Designing a minibinder against an AraC-like DNA-binding protein

A tryptophan sits among the leucines and phenylalanines of this site on an AraC-like DNA-binding protein from Gammaproteobacteria. Every structure and binding effect described here is computed, and none is measured.

The target, possibly one domain of the protein: MALSLPLPHDPRLQQIGDSLQVHLDDPRTLMDWSRCLGASEKTLSRLFQRETGLTFRAWRQRLRLLSALTLLEQGDSVTAVALGCGYDSPSAFISVFRQQFGTTPGNFFMY

The starting binder, 71 residues long: MKEELIEAIKKAIKEYREVASSADSGKILEALEKLLSPVESPGFPSKSTLKYYYKEFVVLVILLRRKLRKK

The binder lays its third helix along the target, from target Gln21 and Trp59 across to Phe108. Each trial alters the reference, meaning the best design so far, and changes fall in that third helix unless placed elsewhere.

1. What happens if we make K55G and V59L together? The design is predicted to bind far worse, so the start remains the reference. Binder Lys55 lay against target Leu63 and Leu66 and hydrogen-bonded to Ser67, while binder Val59 met target Leu66 and Leu69. The variant has no reliable pose. Glycine may leave a gap or leucine may crowd its neighbours, but we cannot tell which.

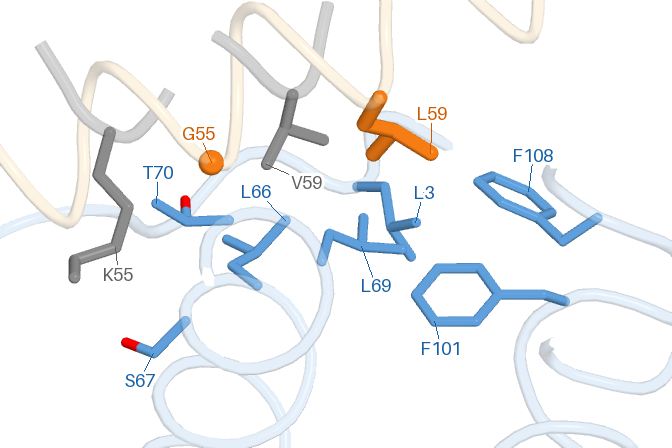
K55G and V59L, with old side chains gray, new ones orange, and target residues including Leu66, Ser67 and Leu69 blue. Dashes in these pictures mark polar contacts in a single prediction; the text goes by what most predictions agree on, which may be fewer bonds.

2. How do Y52E, E56R and R69Q fare? They underperform badly in silico and are dropped. Binder Tyr52 nestled among target Leu5, Leu7, Gln21, Trp59 and Leu63, while binder Glu56 and Arg69 touched target Ser4 and Tyr111 respectively. No convincing complex emerges. Putting a charge into the tyrosine's largely nonpolar pocket is a likely cause, though it is not tested alone.

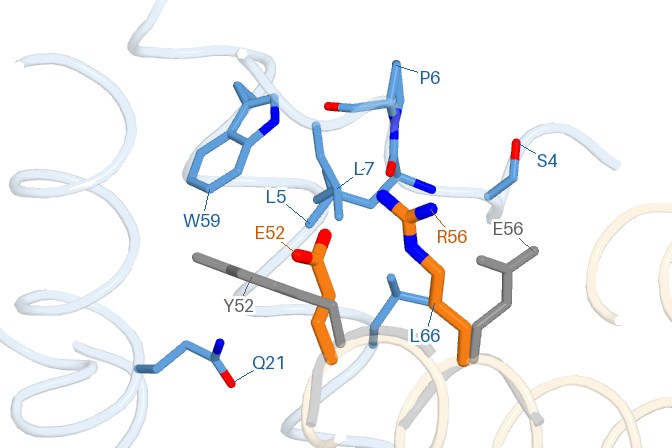
Y52E and E56R laid onto the earlier pose, near target Ser4, Leu5 and Trp59.

3. What does L63I do by itself? It gives a much poorer predicted binder, and the reference stands. Binder Leu63 rested on target Leu3 and Phe108, whereas the variant cannot be placed with confidence. Isoleucine branches closer to the backbone, which may fit poorly among this particular design's side chains.

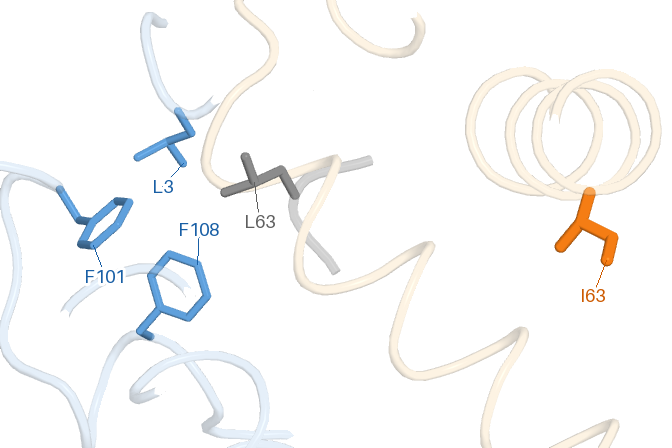
L63I laid onto the earlier pose, beside target Leu3, Phe101 and Phe108.

4. What should we expect from S48R, I62V and R66E? Predicted binding is far worse, and none is kept. Binder Ser48 hydrogen-bonded to target Asp18 and Gln21, binder Ile62 met target Glu73, Phe108 and Phe109, and binder Arg66 leaned on that same Phe108. With no dependable new pose, lost hydrogen bonds, thinner packing and charge reversal all remain possible causes.

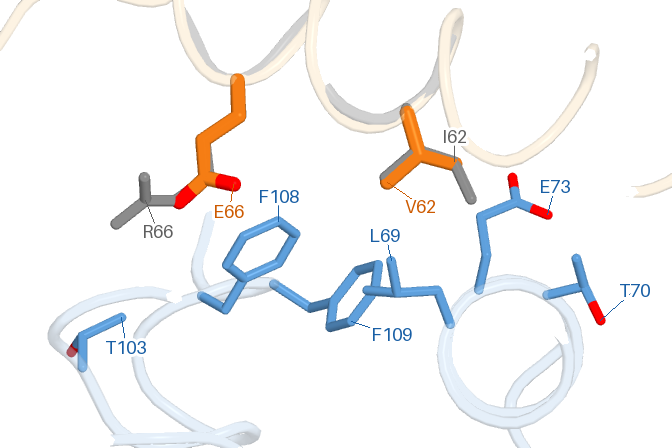
I62V and R66E laid onto the earlier pose, near target Glu73, Phe108 and Phe109.

5. Where do K51G and K71Q take us? The pair outperforms the start in silico and becomes the reference. Binder position 51 only grazes target Gln21 before and after, and position 71, at the binder's tail, makes no lasting contact. Elsewhere, binder Val59 gains target Leu3 and binder Ile62 gains target Leu69, while binder Lys55 loses its hydrogen bond to target Ser67. The helix may settle differently, but contacts at the changed positions do not explain the gain.

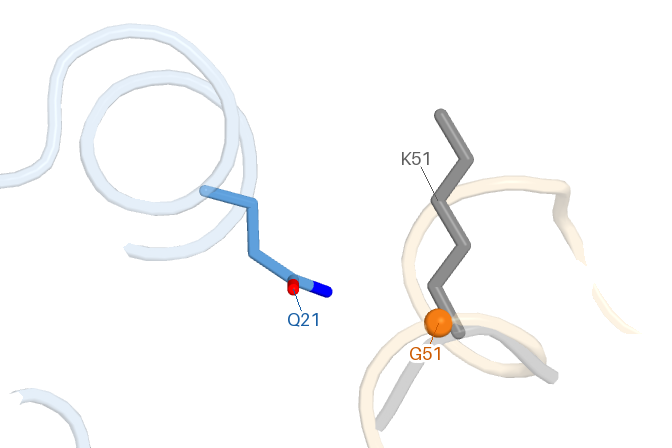
K51G beside target Gln21.

6. What about K27E, in the second helix? Predicted binding is about the same, and the reference stays. Neither lysine nor glutamate holds a steady contact with the target, which may be why reversing the charge matters little. Binder Val59 loses touch with target Leu3 at no evident cost.

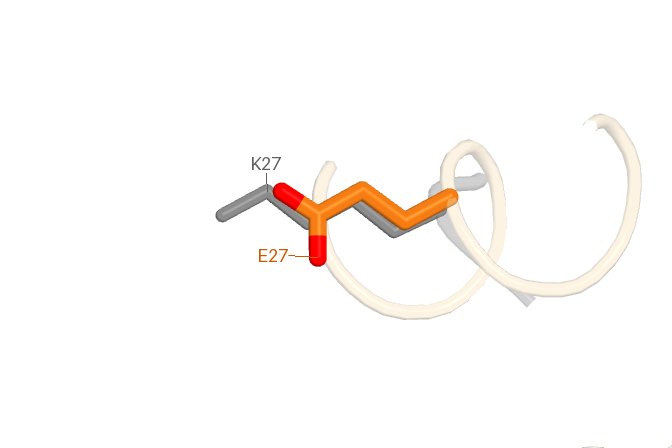
K27E, with no target residue near enough to draw.

7. What follows from Y52F and V59G? This is a better predicted binder, and both changes carry forward. Binder Phe52 keeps the tyrosine's pocket around target Trp59 without the hydrogen bond to the backbone of target Gly17, so the hydroxyl appears dispensable. Binder Gly59 scarcely reaches target Leu66 and Leu69, where valine had packed, but binder Leu63 gains target Leu69 and Phe101. Binder Lys55 and Arg65 lose polar links to target Gln21 and Glu73 respectively. Removing bulk may let the helix sit closer, although neither change can be credited alone.

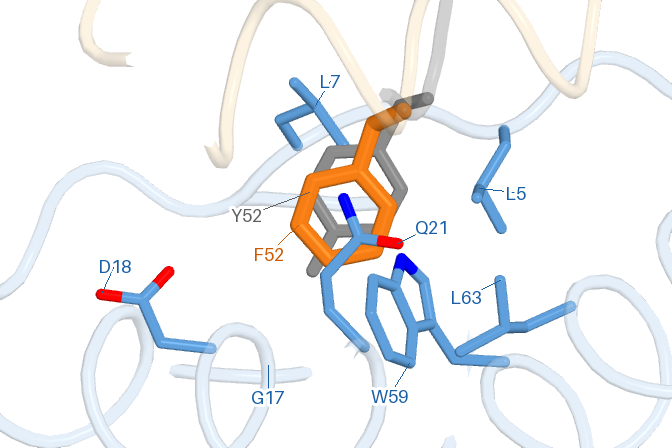
Y52F among target Leu5, Leu7, Gly17, Gln21 and Trp59.

8. How does the design respond to K55S, L60V and K70I? It is expected to be a much weaker binder and is set aside. Binder Lys55 lay along target Leu63 and Ser67, binder Leu60 brushed target Ala2 and Leu3, and binder Lys70 grazed target Met110. The new pose is uncertain. Shortening binder residue 55 is a suspect, as in trial 1, but again it has company.

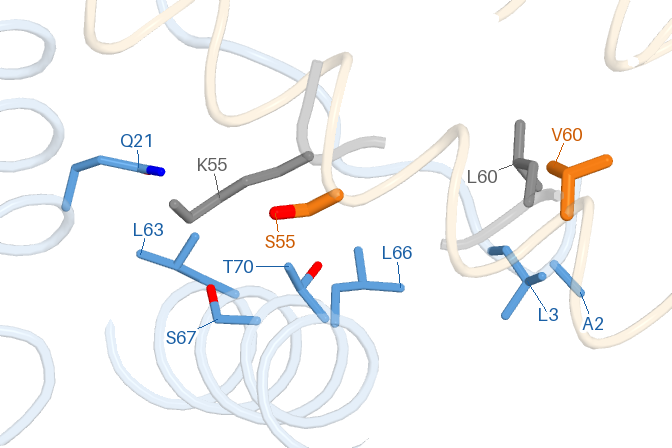
K55S and L60V near target Ala2, Leu3, Leu63 and Ser67.

9. And if we combine L63F with R66K? The variant underperforms by a wide margin in silico, leaving the reference in place. Binder Leu63 fitted against target Leu69, Phe101 and Phe108, and binder Arg66 both touched target Phe108 and hydrogen-bonded to its backbone. No trustworthy pose remains. The ring may be too bulky, or lysine may cover the target less well.

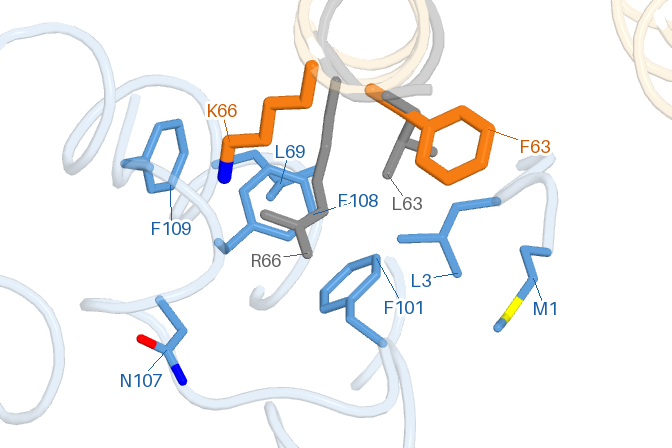
L63F and R66K laid onto the earlier pose, near target Leu69, Phe101 and Phe108.

10. What is the effect of Y53K? The design is predicted to bind much worse, so tyrosine stays. Binder Tyr53 covered target Leu7, and with lysine the binder finds no well-defined position. A flexible, charged side chain is probably a poor substitute for a ring against leucine.

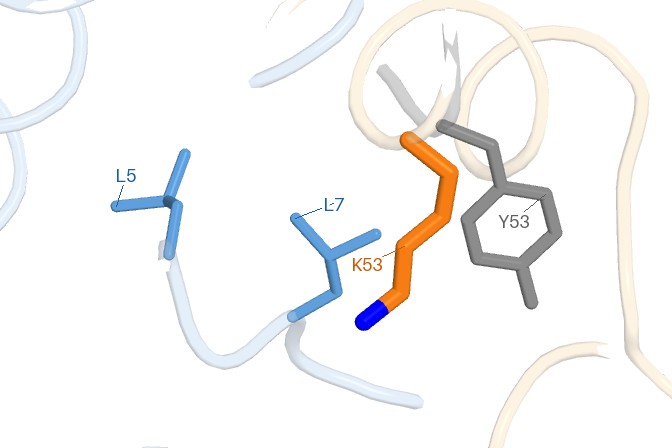
Y53K beside target Leu5 and Leu7.

11. How does R66Y compare? It is expected to be a stronger binder and becomes the reference. Binder Tyr66 gives up arginine's hydrogen bond to the backbone of target Phe108 but still lies against that residue, suggesting that an aromatic partner suits it. Binder Arg65 also regains its salt bridge to target Glu73, while binder Leu63 loses target Leu69.

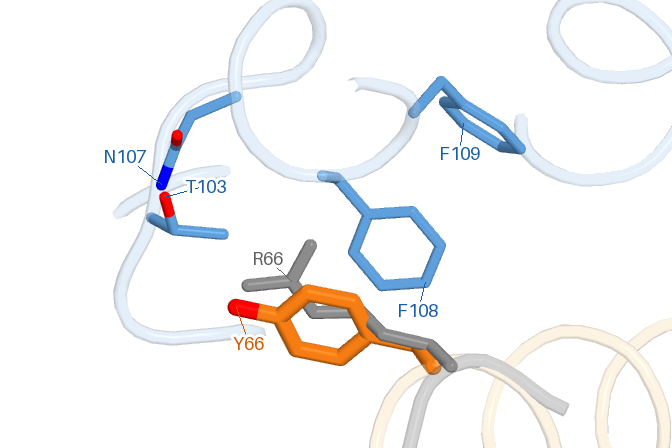
R66Y near target Thr103, Phe108 and Phe109.

12. What comes of I62T with L63F? The result is a far poorer predicted binder, which is discarded. Binder Thr62 retains target Phe108 and Phe109 but loses isoleucine's contacts with Leu69 and Glu73. Binder Phe63 adds target Leu3 to Phe101 and Phe108. A small polar residue may suit this greasy patch poorly, though phenylalanine at binder position 63 also featured in the setback of trial 9.

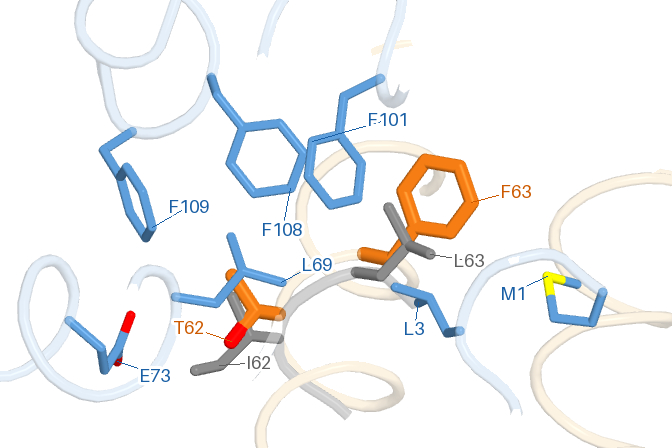
I62T and L63F among target Leu3, Leu69, Phe101, Phe108 and Phe109.

13. What do K27Q, in the second helix, G51N and I62F do together? They underperform heavily in silico, and the reference holds. Binder Gln27 merely skims the target, while binder Asn51 gains a hydrogen bond to target Gln21. Binder Phe62 loses isoleucine's contact with target Leu69, binder Leu63 loses target Phe101, and the salt bridge to target Glu73 breaks. The larger ring may displace the helix, although its effect is not isolated.

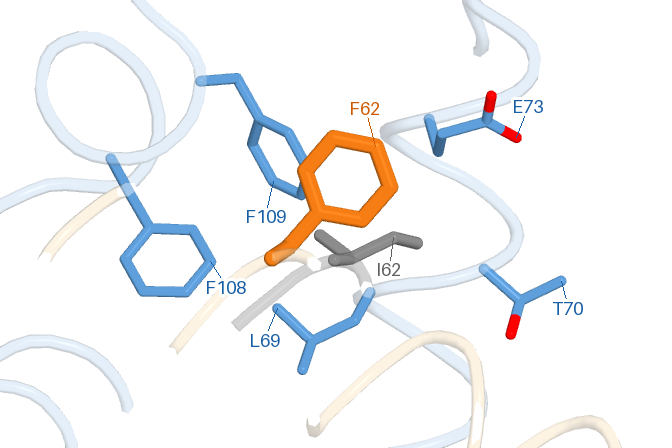
I62F beside target Leu69, Glu73, Phe108 and Phe109.

14. What if K27E, K55I and L63I come together? This design is predicted to bind better, and all three enter the reference. Binder Ile55 gives up lysine's hydrogen bond to target Ser67, keeps target Leu63, and adds Gln21 and Leu66. Binder Ile63 keeps target Phe101 and trades Phe108 for Leu3 and Leu69. Binder Glu27 stays peripheral, while binder Ile28 and Leu60 settle onto target Ala2 and Leu3 respectively. Recall that L63I alone fared badly in trial 3. Its new surroundings, including binder Gly59 and Ile55, may accommodate it, and Ile55 plausibly suits the target's leucines.

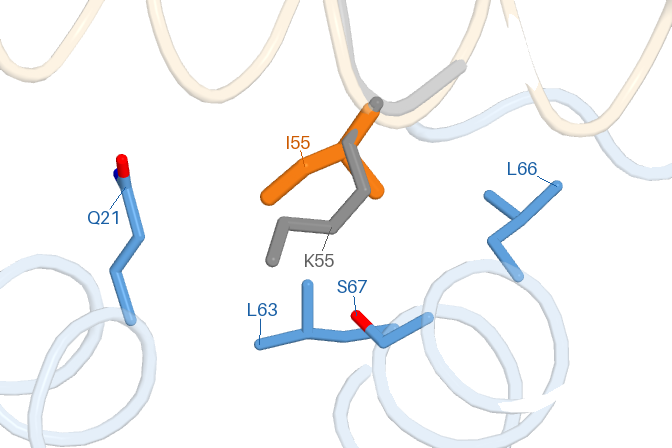
K55I among target Gln21, Leu63, Leu66 and Ser67.

15. What does V58S bring? A much weaker binder is expected, so valine is retained. Binder Val58 sat against target Thr70, and the serine variant has no clear docking position. Serine offers less nonpolar surface, which may undo this small patch of packing.

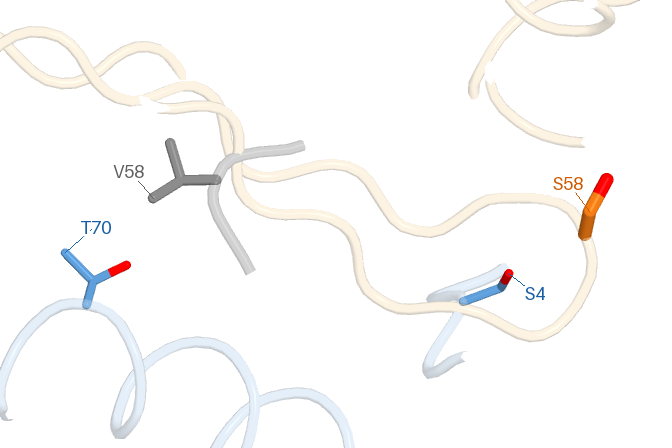
V58S laid onto the earlier pose, with target Ser4 and Thr70.

16. How does L60N turn out? It underperforms severely in silico and is not adopted. Binder Leu60 covered target Ala2 and Leu3, but with asparagine no credible arrangement appears. A polar amide is probably a poor match for this nonpolar stretch of the target's N-terminal loop.

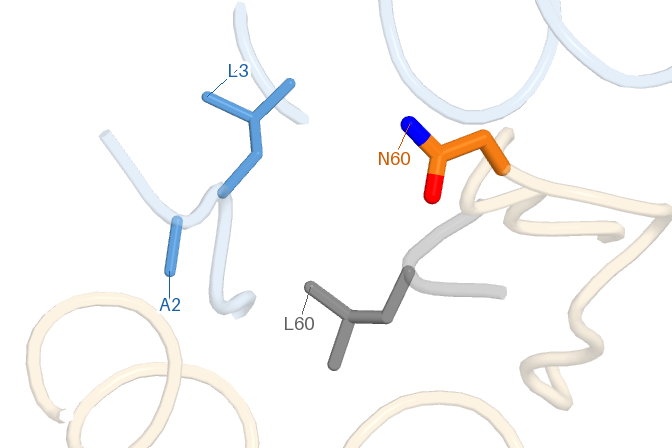
L60N laid onto the earlier pose, beside target Ala2 and Leu3.

17. What happens with I28V, R65K and L68I? The design performs about the same in silico, and the reference is unchanged. In the second helix, binder Val28 only brushes target Ala2, where isoleucine had packed. Binder Lys65 preserves arginine's salt bridge to target Glu73, and binder residue 68 has no persistent contact either way. These conservative changes appear to be tolerated.

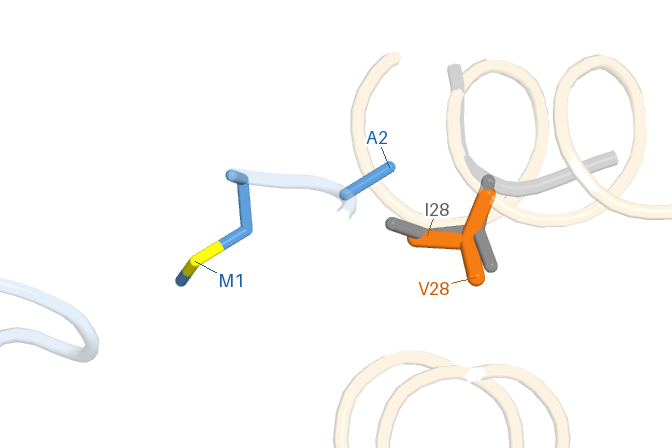
I28V near target Met1 and Ala2.

The best design comes from trial 14 and is predicted to bind far better than the start. It carries K27E, K51G, Y52F, K55I, V59G, L63I, R66Y and K71Q.

Its sequence: MKEELIEAIKKAIKEYREVASSADSGEILEALEKLLSPVESPGFPSKSTLGFYYIEFVGLVIILRYKLRKQ

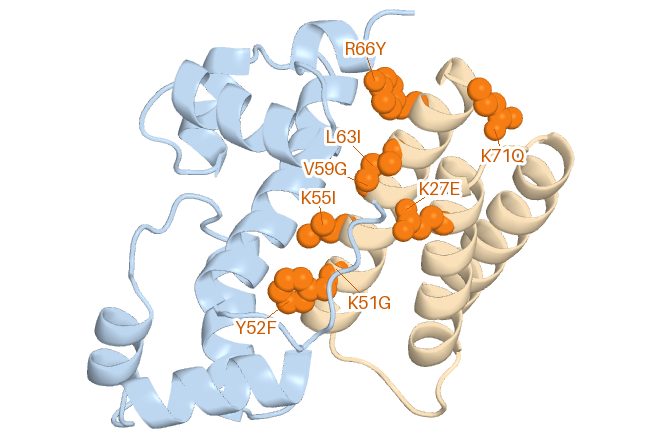
The final complex, with the target pale blue, the binder pale orange, and side chains that differ from the start shown as orange spheres.

So what does this target want from a binder? The predictions favor a largely nonpolar helix face with aromatic residues toward both ends: binder Phe52 in the pocket around target Trp59, binder Tyr53 on target Leu7, and binder Tyr66 on target Phe108. Between them, they favor aliphatic side chains at binder positions 55, 58, 60, 62 and 63, alongside glycine at 59, with the choice of leucine or isoleucine at 63 depending on context. Polar contacts flank this core in the best model, with binder Ser48 meeting target Asp18 and Gln21, and a positive charge at binder position 65 meeting target Glu73.

The predictions most directly disfavor lysine at binder position 53, serine at 58 and asparagine at 60. Less certainly, because the changes came in groups, they also argue against a charge at 52, a very short side chain at 55, a smaller residue at 62, and phenylalanine at 62 or 63.